The binder covered a surface of the oxalurate catabolism protein HpxZ made largely of loops, which border a recess of helix and strand lined with arginines and hydrophobic side chains.

Target sequence: MQVNQADAWASLNQAFERYEAALVSNDLAVLDELFWQSPHTVRYGPTEHLYGTQQIQVFRQQRPSTGLQRRICERSLTSFGTDAAVAHMVFHRDGVQRAGRQTQTWMRLDGQWRIVSAHVSWGDL

Starting minibinder, 94 residues: QNFFKYIVLVLIDGSEPAKEKVLKILEEMAEENGEDAQELVDIFLDYADQLEENGGEFDEELYEQFMQAMEEQSKKFPGSVEDAIDKILSFFMD

Folding the sequences together gives this model.
Amino acid sequence: MQVNQADAWASLNQAFERYEAALVSNDLAVLDELFWQSPHTVRYGPTEHLYGTQQIQVFRQQRPSTGLQRRICERSLTSFGTDAAVAHMVFHRDGVQRAGRQTQTWMRLDGQWRIVSAHVSWGDL
Amino acid sequence: QNFFKYIVLVLIDGSEPAKEKVLKILEEMAEENGEDAQELVDIFLDYADQLEENGGEFDEELYEQFMQAMEEQSKKFPGSVEDAIDKILSFFMD
């Protein structure tokens, strides 16, 4: 299994950037597309345990549609073969002293990169 | 400083369940910290009432007054306020 094979990594990076743009603009359709649409998808946040696509969709519908900008200050994308990857990032939000951090587990399913698991927490960076 | 702007965003642009969550977070903080923390709940409720009277539209002067009041009152309970802030900020995560 090749780590960071060039074509796999490049397509992963495109999916990652598309996710970030969709988050910042609160593009719910693109966010739903990029998250694995399954009862097995999991997203943990600082105070939320979301199991399956429906709970994730409800969470996004209830939050504000603005104020989602963040500045990514550290990023690591690692692909394993052609169909599995993890992304790590550290980010800041305006007016918030603590850094946030996120881990995303990506799988290439039916030729498309999808987030199958995500974890977001606060740190002290 | 600017982190209270996220409470304003919930009040202006959040769903009713999100607004209720913010209120409950602040009320739990007040129960744990007594009358001094209750003033943060009062500041939140006063601002929410004023926004409703204005049709829910952003008013820069009202916003500045809210931000100043929250910042000054929150200095009395830095640890408990920080926990409440973490909970409120989670609404903006994905």

All structures and binding outcomes here came from computation, and none was measured. At the start, binder helix 1 and the loop after it lay against the target loops around P64 and G95. Helix 5 crossed target W122 and T47, and the binder's tail, F92, M93 and D94, reached into the recess. Both chains have a D94.

## Candidate 1: I12L

Binder I12, in helix 1, had no steady contact with the target. With leucine there, computed binding went up, and this candidate became the parent. L12 made no lasting contact either, but binder N2 gained a backbone hydrogen bond with target G95. The edit may have helped indirectly, by adjusting how helix 1 sat.

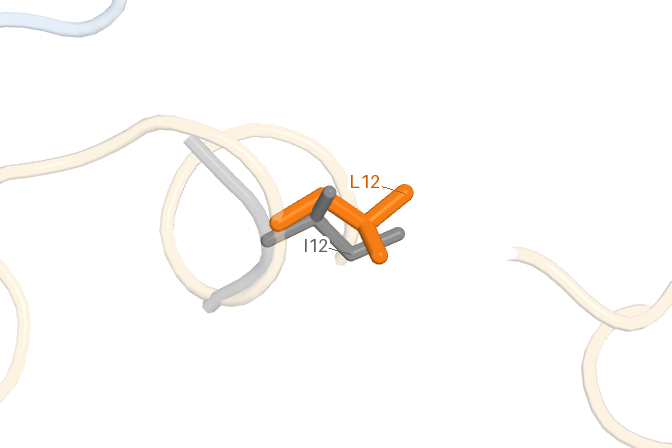
Close-up of I12L, with the old side chain gray and the new one orange; target residues, blue elsewhere, are too distant to appear. Dashes in these pictures mark polar contacts in a single prediction; some don't hold up in repeat predictions, and the text doesn't count them.

## Candidate 2: D86L

In helix 5, binder D86 formed a salt bridge with target R98 and rested against W122. Predicted affinity was higher with leucine, and the edit was kept. L86 lay against both target residues, and its backbone hydrogen-bonded to W122. New salt bridges joined binder E82 to target R98 and binder K21 to target E48. A nonpolar side chain probably suited the tryptophan ring better, while E82 took over pairing with the arginine.

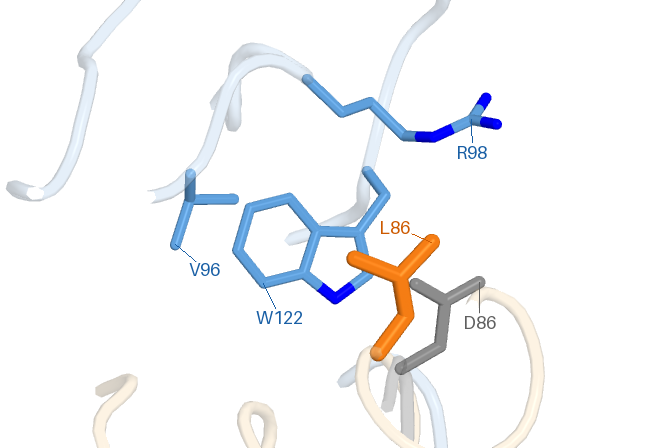
D86L beside target V96, R98 and W122.

## Candidate 3: D94Q

The binder's last residue, D94, formed salt bridges with target R60 and R63, hydrogen-bonded to Y19 and, through its backbone, to R43, and touched L23. Glutamine made predicted binding far weaker, so the parent stayed. Q94 settled against target R43 and F59, with a backbone hydrogen bond to R63. The neutral amide had lost both salt bridges and the Y19 bond, which likely explained the drop.

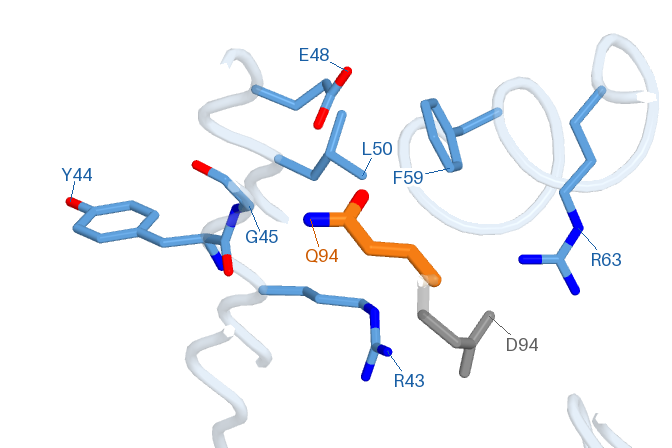
D94Q with target residues including R43, F59 and R63.

## Candidate 4: F92M and D94Q

This candidate paired D94Q with an edit at binder F92, whose ring lay against target P64, G67 and L68. Computed binding went down sharply, and neither edit was kept. M92 retained P64 and a backbone hydrogen bond to target R93 but lost G67 and L68. Q94 met target R43 and V120 without salt bridges, and binder S90 traded its hydrogen bonds to target T47 and E48 for one to W122. Since D94Q alone was very costly, the effect of F92M remained unclear.

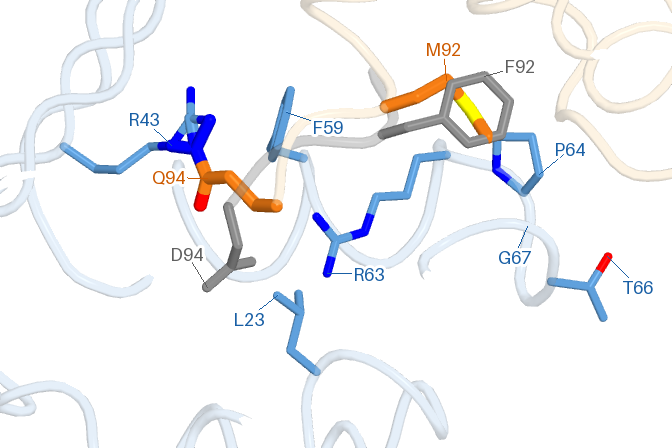
F92M and D94Q near target R43, R63, P64 and G67.

## Candidate 5: L86M

The parent's L86, against target R98 and W122, was changed to methionine. Predicted affinity was about the same, and leucine stayed. M86 preserved those contacts and also reached target V96. A flexible nonpolar chain apparently served much as leucine did.

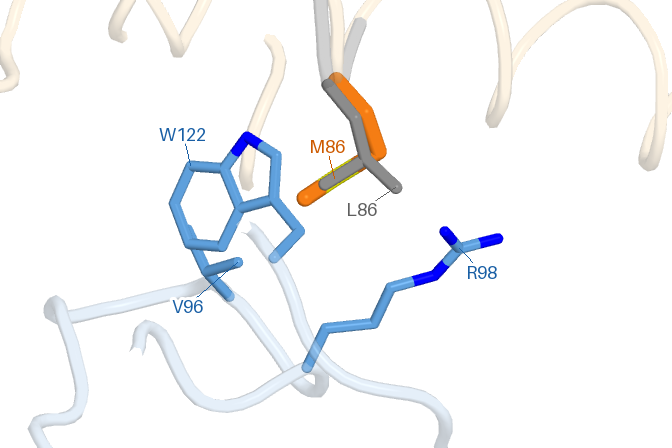
L86M with target V96, R98 and W122.

## Candidate 6: K87F

Binder K87, in helix 5, leaned on target T47. Predicted binding was much weaker with phenylalanine, and the edit was dropped. F87 still touched T47, but contacts shifted elsewhere: binder E82 lost its salt bridge to target R98, binder N2 its bond to G95, and binder D94 its packing against Y19. A bulky ring in place of a flexible, charged chain may have disturbed the binder's seating.

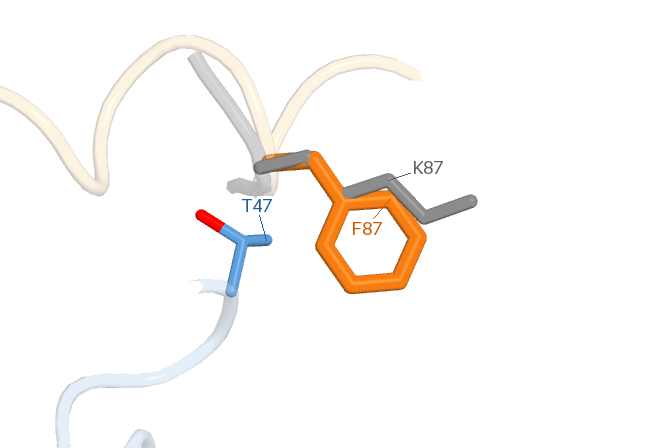
K87F next to target T47.

## Candidate 7: K5Y and L89T

Binder K5, in helix 1, formed a salt bridge with target D94, while L89, in helix 5, covered target V96 and W122. With both edited, computed binding was essentially unchanged, and the parent was retained. Y5 found no steady partner, T89 only grazed V96 and W122, and binder Q1 and N2 lost hydrogen bonds to target Q97 and G95. The contacts did not explain why these losses cost so little.

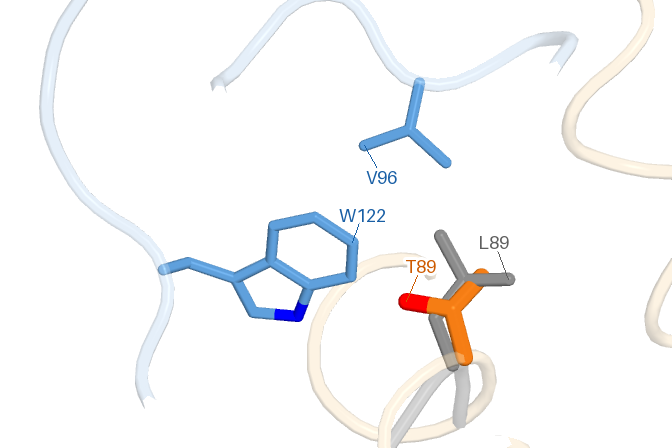
L89T alongside target V96 and W122.

## Candidate 8: D13R

Binder D13, in helix 1, touched target P64 and hydrogen-bonded to the S65 side chain and the backbone of S65 and T66. Arginine lowered predicted affinity and was not carried forward. R13 kept only the P64 contact. A short carboxylate can accept hydrogen bonds from a loop's backbone amides, a role that arginine, a long donor, probably could not fill.

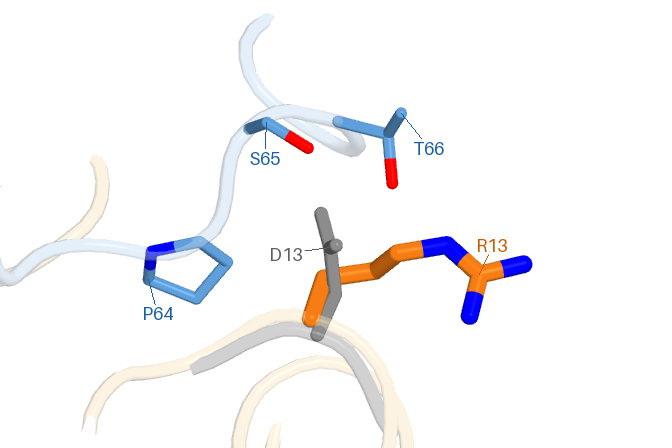
D13R at target P64, S65 and T66.

## Candidate 9: K5Y and M93D

K5Y again replaced the lysine paired with target D94, now alongside an edit at binder M93, which nestled among target P46, F91, V120 and W122. Computed binding went down, and the parent stood. D93 kept the backbone hydrogen bonds to target R43 and R63 and gained a salt bridge with R93, but of the four hydrophobic partners only V120 remained. Y5 had no steady contact. Placing a charge in that nonpolar pocket was the likely cost, although M93D was never tried alone.

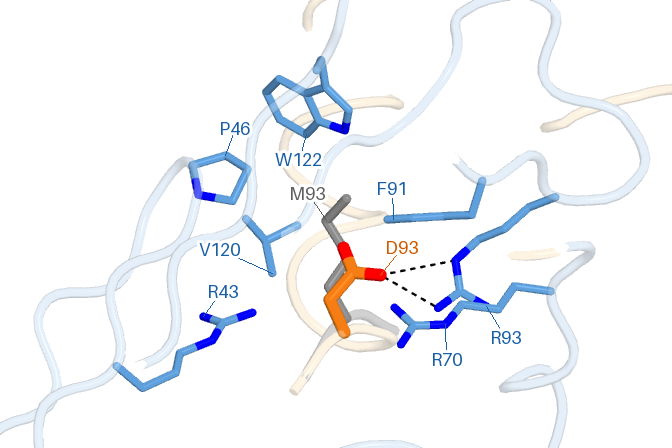
M93D among target P46, F91, R93, V120 and W122.

## Candidate 10: L86V

Valine replaced binder L86, the helix 5 contact with target R98 and W122. Predicted affinity was far lower, so leucine remained. V86 had the same partners, and binder Q1 lost its bond to target Q97, a loss tolerated in candidate 7. The contacts therefore explained little. Valine, shorter and branched near the backbone, may have filled this spot or supported the helix less well than leucine or methionine.

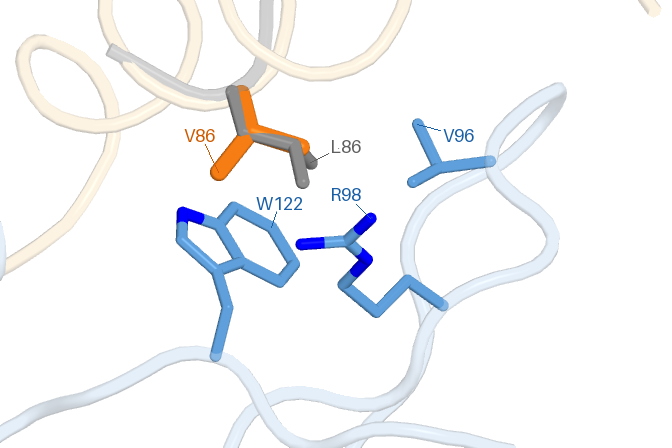
L86V facing target V96, R98 and W122.

## Candidate 11: Y6F

Binder Y6, in helix 1, hydrogen-bonded to the backbone of target D94, and the edit removed only its hydroxyl. Predicted binding became far weaker, and tyrosine was retained. F6 could not be placed reliably, so its contacts were unknown. The hydroxyl may have anchored helix 1 to this loop, though that reading was tentative.

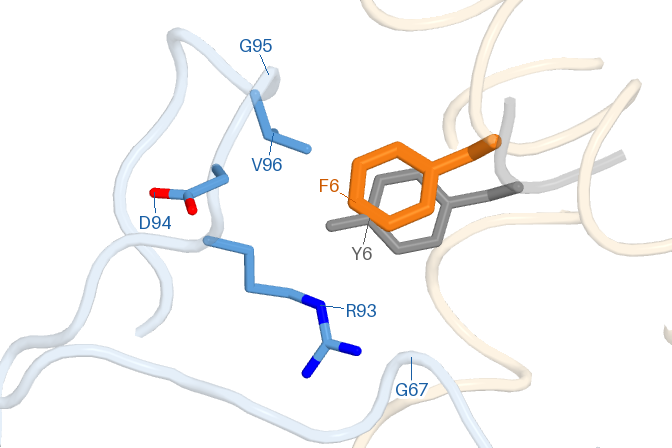
Y6F near target R93, D94, G95 and V96.

## Candidate 12: D94E

This edit lengthened binder D94, the partner of target R60, R63 and Y19, by one carbon. Computed binding went down, and aspartate stayed. E94 kept both salt bridges and the contacts with Y19 and L23, but its backbone hydrogen bond moved from target R43 to Q102. Keeping the charge probably made glutamate less costly than glutamine, while its length may have displaced the tail.

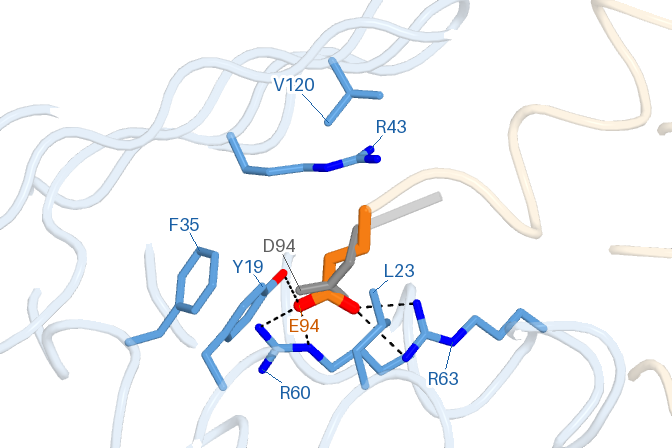
D94E surrounded by target Y19, L23, R43, R60 and R63.

## Candidate 13: K5L

Binder K5, salt-bridged to target D94, was next edited alone. With leucine, predicted affinity was much lower, and the candidate was set aside. L5 had no stable contact, binder Q1 and N2 lost their hydrogen bonds, and the contacts of binder D94 rearranged. Candidate 7 had lost the same salt bridge and hydrogen bonds with little effect, so those losses alone did not explain the result.

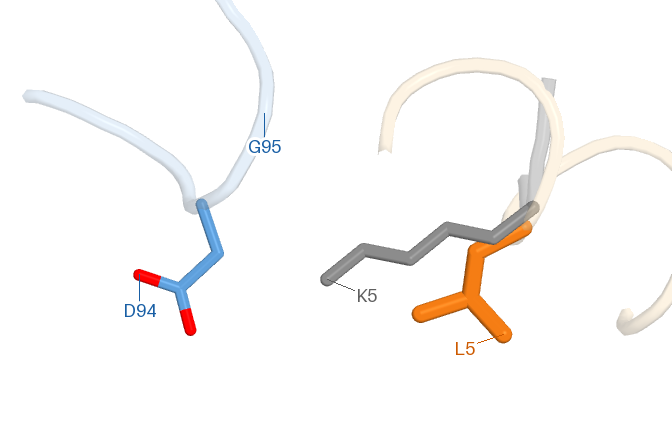
K5L beside target D94 and G95.

## Candidate 14: F44Y and L89I

Binder F44, in helix 3, had no steady target contact, whereas L89 touched target V96 and W122. Together the edits made predicted binding stronger, and both passed into the new parent. Y44 also lacked a steady contact, I89 kept only W122, and binder D13 gained a hydrogen bond to target T66. A subtle repacking may have helped, but neither edit could be credited separately.

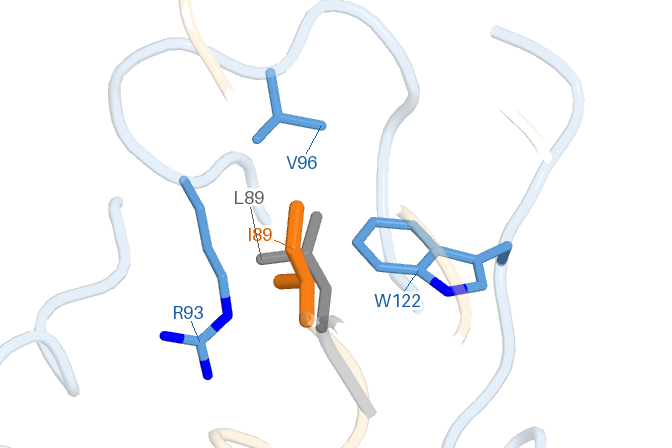
L89I with target R93, V96 and W122.

## Candidate 15: E39K

Binder E39, in helix 3, had no lasting partner on the target. Reversing its charge left computed binding about level, and the edit was not adopted. K39 found no partner either, probably lying too far away to matter.

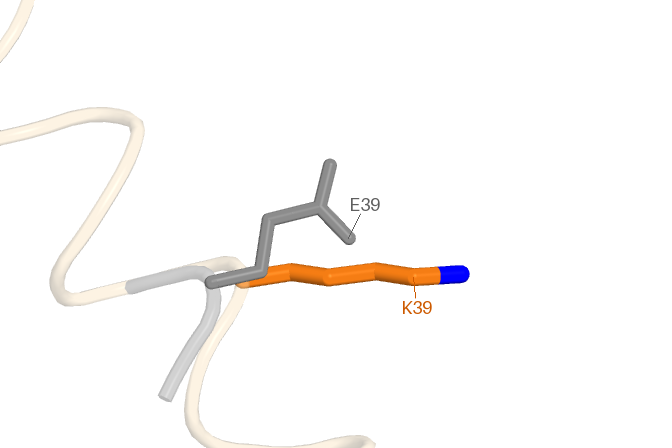
E39K, with no target residue near enough to be drawn.

## Candidate 16: D49K

Binder D49 also sat in helix 3, away from the interface. Predicted affinity hardly moved with lysine, and the parent was kept. K49 made no steady target contact, suggesting that charge here mattered little.

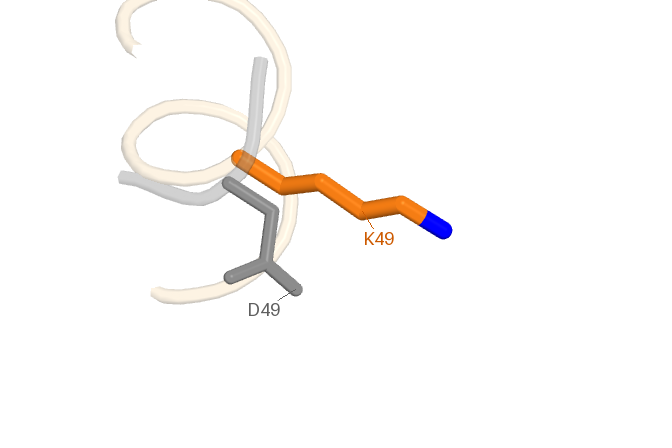
D49K, with no target residue within drawing range.

## The resulting design

Candidate 14 was the best overall, carrying I12L, F44Y, D86L and L89I. Its predicted binding was far stronger than the starting design's, and its interface was modelled with confidence.

Final sequence: QNFFKYIVLVLLDGSEPAKEKVLKILEEMAEENGEDAQELVDIYLDYADQLEENGGEFDEELYEQFMQAMEEQSKKFPGSVEDAILKIISFFMD

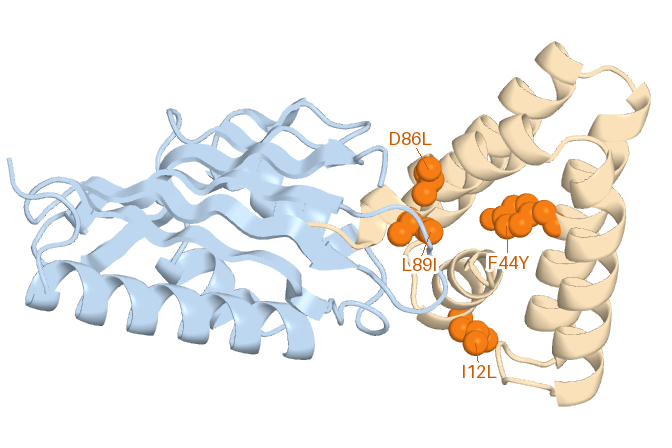
The whole final complex, with the target pale blue, the binder pale orange and the side chains that differ from the start as orange spheres.

## What this target wants

The predictions favored a binder tail matched to the recess. Aspartate at 94, facing target R60, R63 and Y19, did better than longer or neutral replacements. Methionine at 93 filled the hydrophobic pocket and phenylalanine at 92 covered the neighboring loop, though both were tested only in paired edits.

On binder helix 5, they favored leucine or methionine at 86 against target W122 and R98, and lysine at 87. Isoleucine at 89 was favored together with tyrosine at 44. On helix 1, they favored leucine at 12, hydrogen bonding from Y6 and D13 to the target loops, and lysine over leucine at 5.

The binder edits to avoid, by these predictions, were D94Q, D94E, L86V, K87F, Y6F, D13R, K5L and probably M93D. Reversing charges away from the interface, at 39 or 49, brought no computed gain.